Side-chain replacements in a minibinder against bacteriohemerythrin

The target is bacteriohemerythrin from Desulfovibrio mangrovi.

Target sequence: MPNIVWSDELSLGIEMIDSQHKMLIRLCNQLLIAIRHGKSHSELQKLFHELSEYTVVHFNDEEAFLHGMGYPRLKEHRVFHAKLKRDVREYQRRLFHHQEIEANEVLAFLKSWLIDHILAEDTRYARFHHREEHLAKQAADQNGNSDTSSPSA

Starting binder sequence: NDDDDDELNDALIMRLLLLGRRWWRVTLEIEFLEDDDVDDDGARRQRRRLRRLRRQRRRLRREIRRLIRRLRARGQNERVNIMERNFEFSQ

All structures and effects on binding are predicted by computation, and none is measured experimentally.

The first variant is p.Leu17Tyr + p.Asp36Glu + p.Met83Pro, and computed binding goes down sharply against the starting design, which serves as the reference. In that design, binder Leu17 nestles among target Leu10, Leu119 and Ala120, Met83 meets target Ala120, and Asp36 hydrogen-bonds to target His134 and Gln138. The variant has no reliable pose. Tyrosine may crowd the nonpolar patch, and proline may disrupt the binder's third helix.

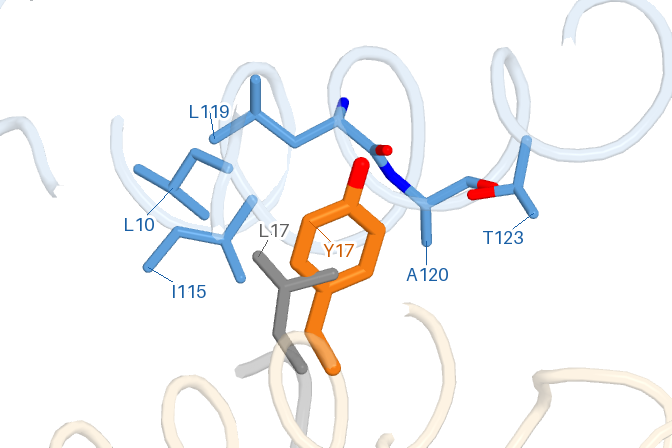
p.Leu17Tyr overlaid on the reference pose near target Leu10, Leu119 and Ala120, with the old side chain gray, the new one orange and target residues blue. Each close-up shows one of several predicted models, with close polar atoms joined by dashes; the text goes by what most predictions agree on, which may be fewer bonds.

The pair p.Ile13Val + p.Arg79Met is expected to reduce affinity. Binder Ile13 only grazes target Ile115 and Asp116, whereas Arg79 forms a salt bridge with that aspartate. The variant cannot be placed with confidence, and the likelier cause is that neutral methionine cannot supply the charge pair.

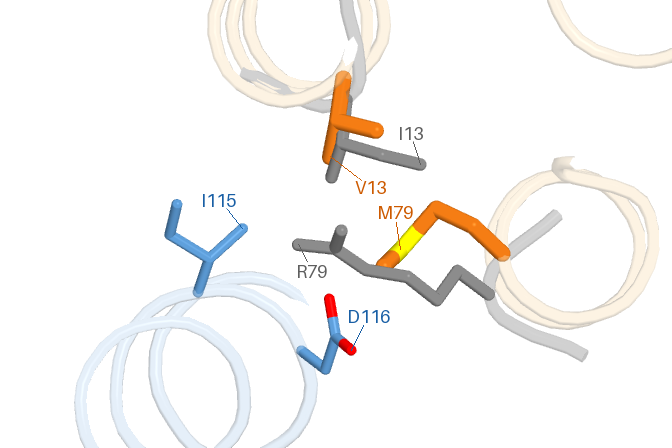
p.Arg79Met and p.Ile13Val beside target Ile115 and Asp116.

With p.Trp24Asn + p.Ile82Asn, computed binding goes up, and the variant becomes the reference. Binder Trp24 lies against target Thr123, Arg127 and His130, while asparagine keeps only the arginine contact. Position 82 exchanges packing against target Asp116 and His117 for a glancing touch on Ala120. The interface mainly loses contacts, so they do not explain the gain.

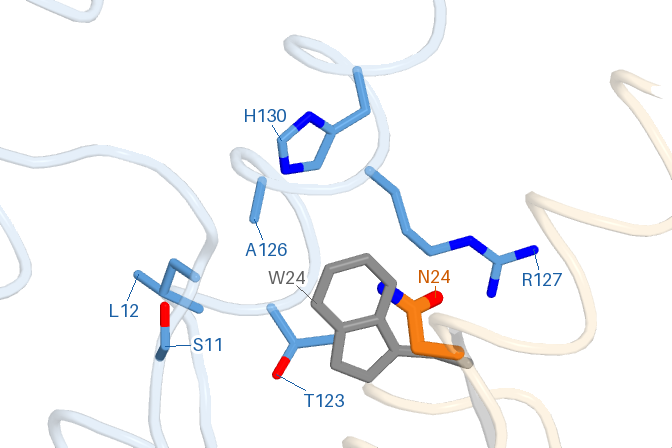
p.Trp24Asn near target Thr123, Arg127 and His130.

The variant p.Leu18His + p.Phe87Asn is expected to reduce affinity greatly. In the reference, binder Leu18 rests on target Glu9 and Leu10, and binder Phe87 on target Thr123. No dependable complex emerges, perhaps because more polar side chains weaken the packing of the first and third helices at once.

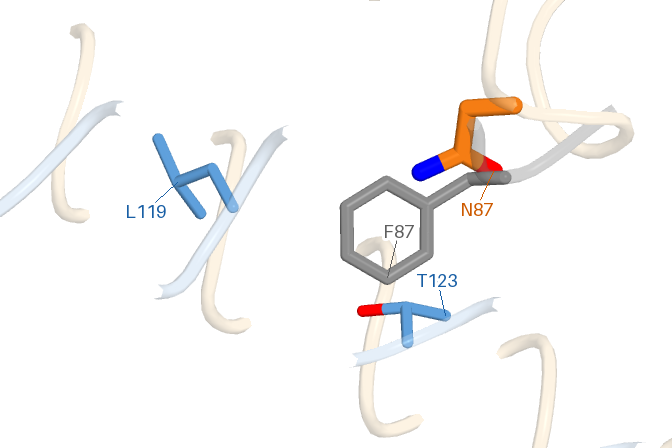
p.Phe87Asn overlaid on the reference pose, with target Leu119 and Thr123.

Combining p.Arg21Asn + p.Arg85Glu is expected to enhance affinity, and both replacements are carried forward. Binder Arg21 touches target Glu9 and Leu12 and hydrogen-bonds to the Leu10 backbone; the shorter asparagine bonds to the Glu9 backbone instead. Binder Arg25 gains a salt bridge to target Glu9. Position 85 keeps its backbone hydrogen bond to target Arg124 but no longer holds a positive charge beside it. Relief of repulsion may contribute, though neither replacement is tested alone.

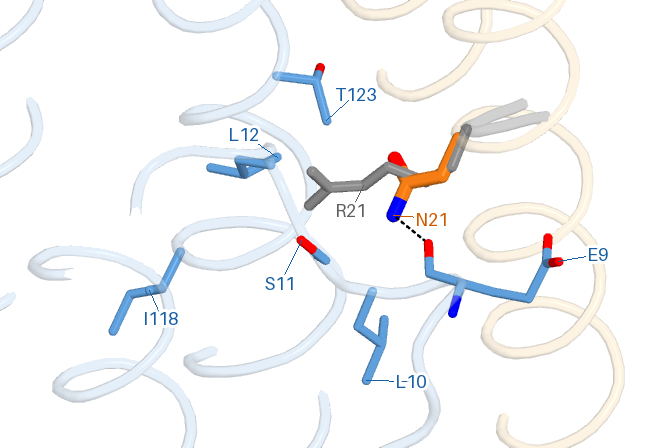
p.Arg21Asn beside target Glu9, Leu10 and Leu12.

After p.Glu85Arg + p.Asn86Ala, computed binding is essentially unchanged, and the reference stays. Binder Arg85 again sits near the like charge of target Arg124, possibly offset by a salt bridge to target Glu121. Binder Ala86 loses the asparagine's hydrogen bond to target Arg124 but retains contact with Ala120 and a backbone bond to Arg127, suggesting that a small side chain suffices.

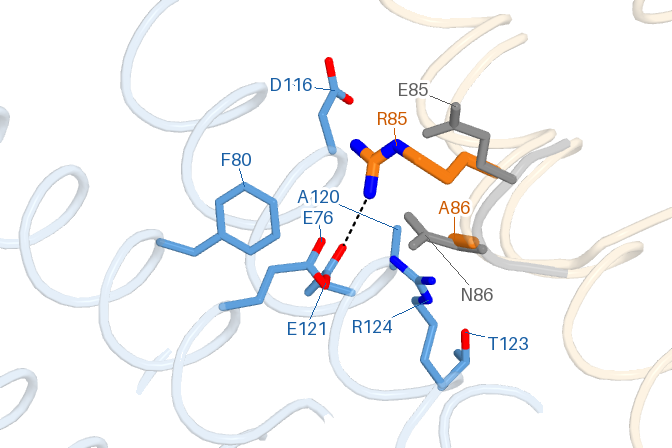
p.Asn86Ala and p.Glu85Arg near target Ala120, Glu121 and Arg124.

For p.Arg25Lys + p.Arg79Asn + p.Phe87Thr, computed binding goes down steeply. Binder Lys25 still bonds to the target backbone, at Asp8 and Ser11, but lacks the salt bridge to Glu9. Binder Asn79 loses hold of target Asp116, and Thr87 gives up target Thr123 and scarcely reaches Arg127. New packing along the first helix apparently cannot make up for the losses.

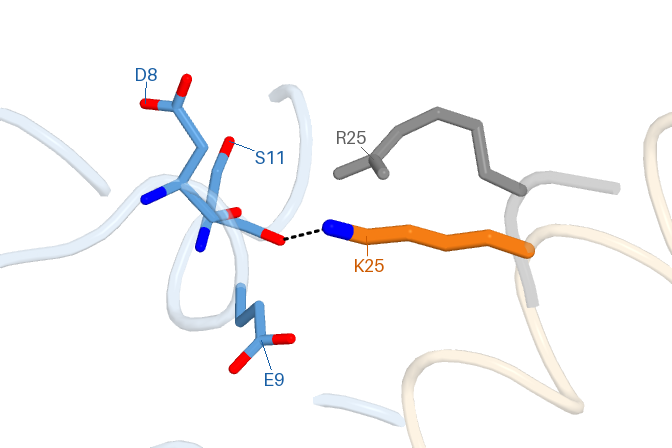
p.Arg25Lys with target Asp8, Glu9 and Ser11.

Introducing p.Arg22Tyr + p.Glu31Gln is expected to reduce affinity substantially. The reference pairs binder Arg22 with target Glu9, and binder Glu31 with target Arg131. Neutral replacements cannot form either salt bridge, which may be why the variant has no convincing bound arrangement.

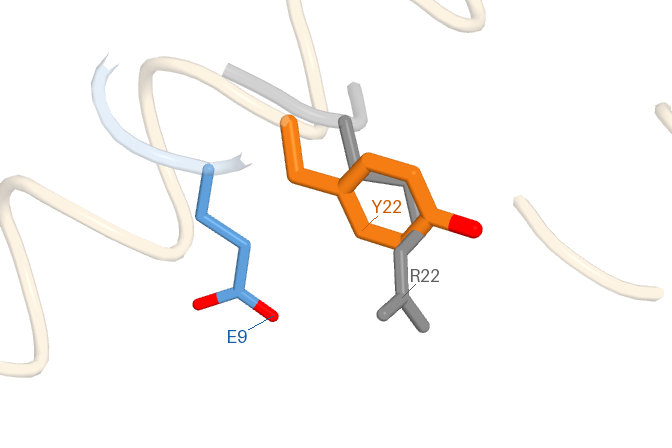
p.Arg22Tyr beside target Glu9.

The combination p.Asn21Gln + p.Asn82Ile leaves computed binding about level and is not retained. Both binder positions trade hydrogen bonds to the target backbone for packing, Gln21 against target Glu9 and Ile82 against target Asp116 and His117. Binder Met83 gains contact with target Ile115, while binder Arg25 loses its salt bridge. These exchanges may roughly cancel.

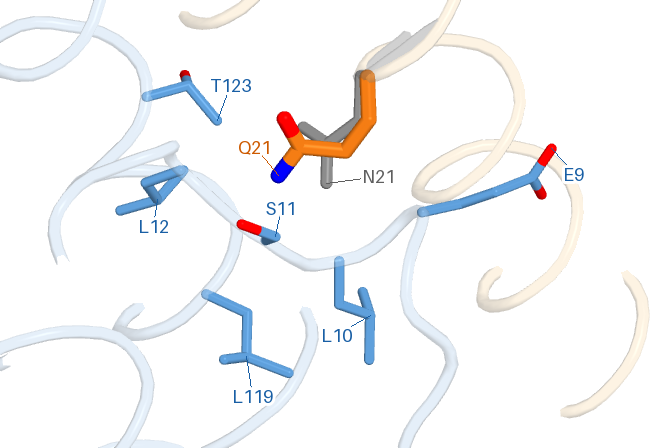
p.Asn21Gln near target Glu9, Leu10 and Leu12.

With p.Arg25Asn + p.Asp35Tyr + p.Asn86Arg, computed binding goes down a long way. No trustworthy pose is available, so only the old contacts offer clues. Asparagine cannot reproduce binder Arg25's salt bridge to target Glu9, and binder Arg86 would bring positive charge toward target Arg124 and Arg127. Binder Asp35 bonds to target Gln138 through its backbone, leaving the tyrosine's effect unclear.

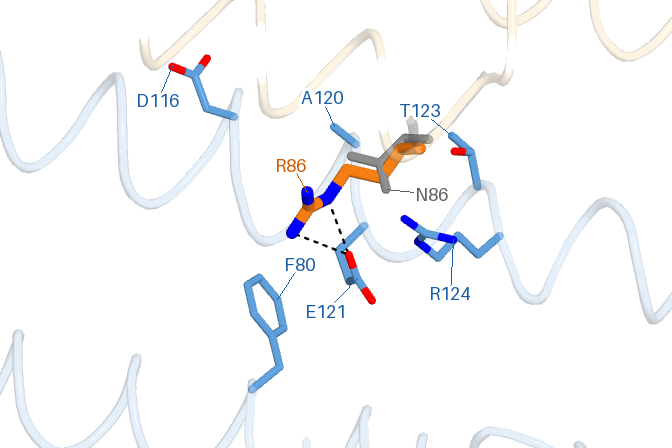
p.Asn86Arg near target Ala120, Glu121 and Arg124.

The set p.Asp10Gly + p.Met14Arg + p.Asn86Glu is expected to reduce affinity strongly. Binder Arg14 forms a salt bridge with target Asp116, as does Glu86 with target Arg124 and Arg127, but the pose shifts. Position 10 loses target Lys111, methionine's contacts with target Leu10 and Ile115 disappear, and binder Leu17 and Leu18 also leave Leu10. New charge pairs seem a poor substitute for this nonpolar cluster.

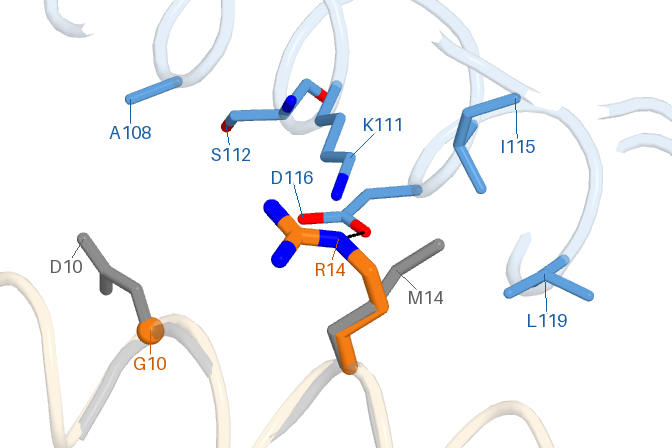
p.Met14Arg and p.Asp10Gly near target Lys111, Ile115 and Asp116, with the reference binder overlaid on the new pose.

Under p.Met83Ala + p.Glu88Leu, computed binding goes down markedly. Alanine shortens the binder side chain that meets target Ala120, and leucine removes the loop carboxylate that pairs with target Arg127. Either loss could matter, and the variant's placement is uncertain.

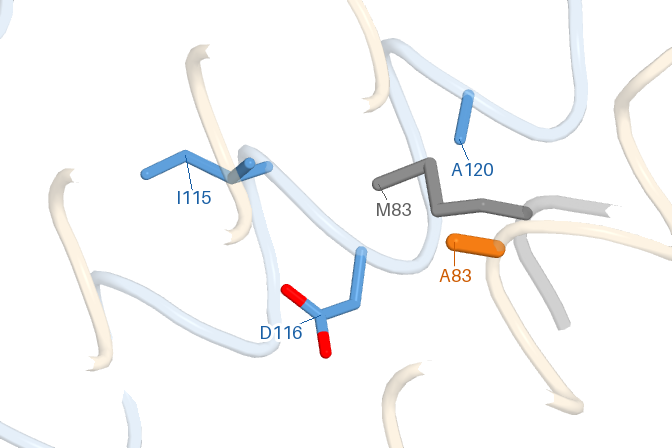
p.Met83Ala overlaid on the reference pose, with target Ile115, Asp116 and Ala120.

The variant p.Glu31Asp + p.Arg79Lys + p.Asn86Pro is expected to reduce affinity by a wide margin. Binder Asp31 preserves the salt bridge to target Arg131, but Lys79 touches target Asp116 without forming one: keeping a charge does not guarantee keeping its geometry. Binder Pro86 still meets target Ala120, yet it may distort the third helix, where Asn82 and Glu85 lose hydrogen bonds to the target.

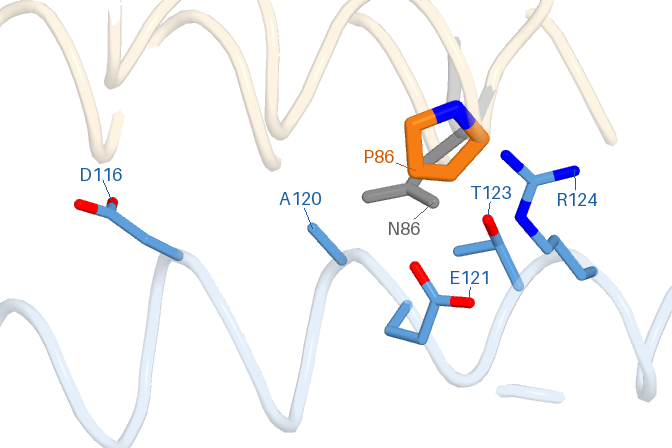
p.Asn86Pro beside target Ala120, Glu121 and Arg124.

For p.Met83Phe + p.Glu88Tyr, computed binding goes down heavily. Despite its size, binder Phe83 makes no lasting target contact where methionine reaches Ala120. Binder Tyr88 leans on target Arg124 but forfeits the salt bridge to Arg127. Aromatic bulk appears unable to stand in for a flexible chain and a negative charge.

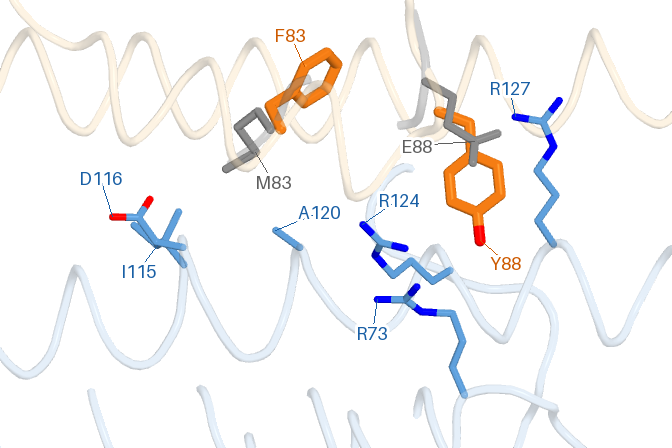
p.Glu88Tyr and p.Met83Phe near target Ala120, Arg124 and Arg127.

The combination p.Asn24Trp + p.Arg25Lys + p.Asn86Ala is expected to enhance affinity and becomes the reference. Where binder Asn24 reaches only target Arg127, tryptophan also covers Leu12, Thr123, Ala126 and His130. Binder Lys25 keeps the bonds to the backbone of target Glu9 and Ser11, though not the salt bridge. Binder Ala86 gives up a hydrogen bond to target Arg124, which now pairs with binder Glu88. The broad indole contact plausibly helps, but an earlier variant improves while removing it, so its value may depend on the accompanying replacements.

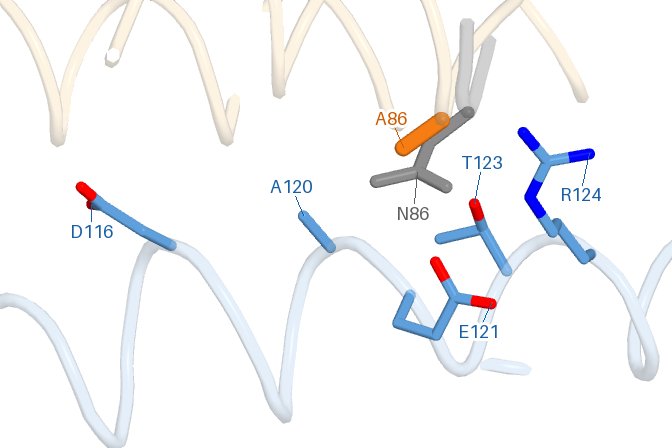
p.Asn86Ala near target Ala120, Thr123 and Arg124.

This variant is the best overall, with computed binding far above the start. It carries p.Arg21Asn + p.Arg25Lys + p.Ile82Asn + p.Arg85Glu + p.Asn86Ala, with the original Trp24 restored.

Final binder sequence: NDDDDDELNDALIMRLLLLGNRWWKVTLEIEFLEDDDVDDDGARRQRRRLRRLRRQRRRLRREIRRLIRRLRARGQNERVNNMEEAFEFSQ

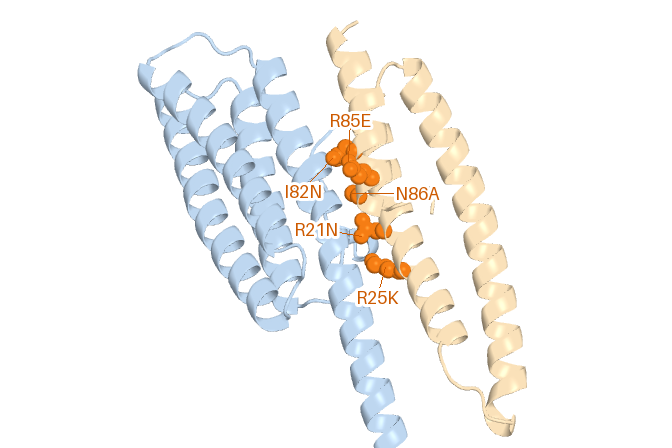
The final complex, with the target pale blue, the binder pale orange and side chains that differ from the start as orange spheres.

Because replacements always come in groups, the preferences of single positions remain inferences. On the binder's first helix, the predictions favor nonpolar Met14, Leu17 and Leu18 over the target patch of Leu10, Ile115, Leu119 and Ala120. Complementary charges flank them, with binder Asp10, Arg22 and Glu31 facing target Lys111, Glu9 and Arg131, respectively. The favored combination also has a compact amide at 21, tryptophan at 24 and a long, positive hydrogen-bond donor at 25.

On the third helix and adjoining loop, the predictions favor arginine at 79 for target Asp116, methionine at 83 and phenylalanine at 87 for target Ala120 and Thr123, and glutamate at 88 for target Arg124 and Arg127. Binder positions 82 and 85 appear more tolerant, and alanine suffices at 86. The predictions argue against proline in this helix, against neutralizing these salt bridges, and against giving up well-fitted nonpolar contacts at 14, 17, 18, 83 or 87 for extra charge, polarity or bulk.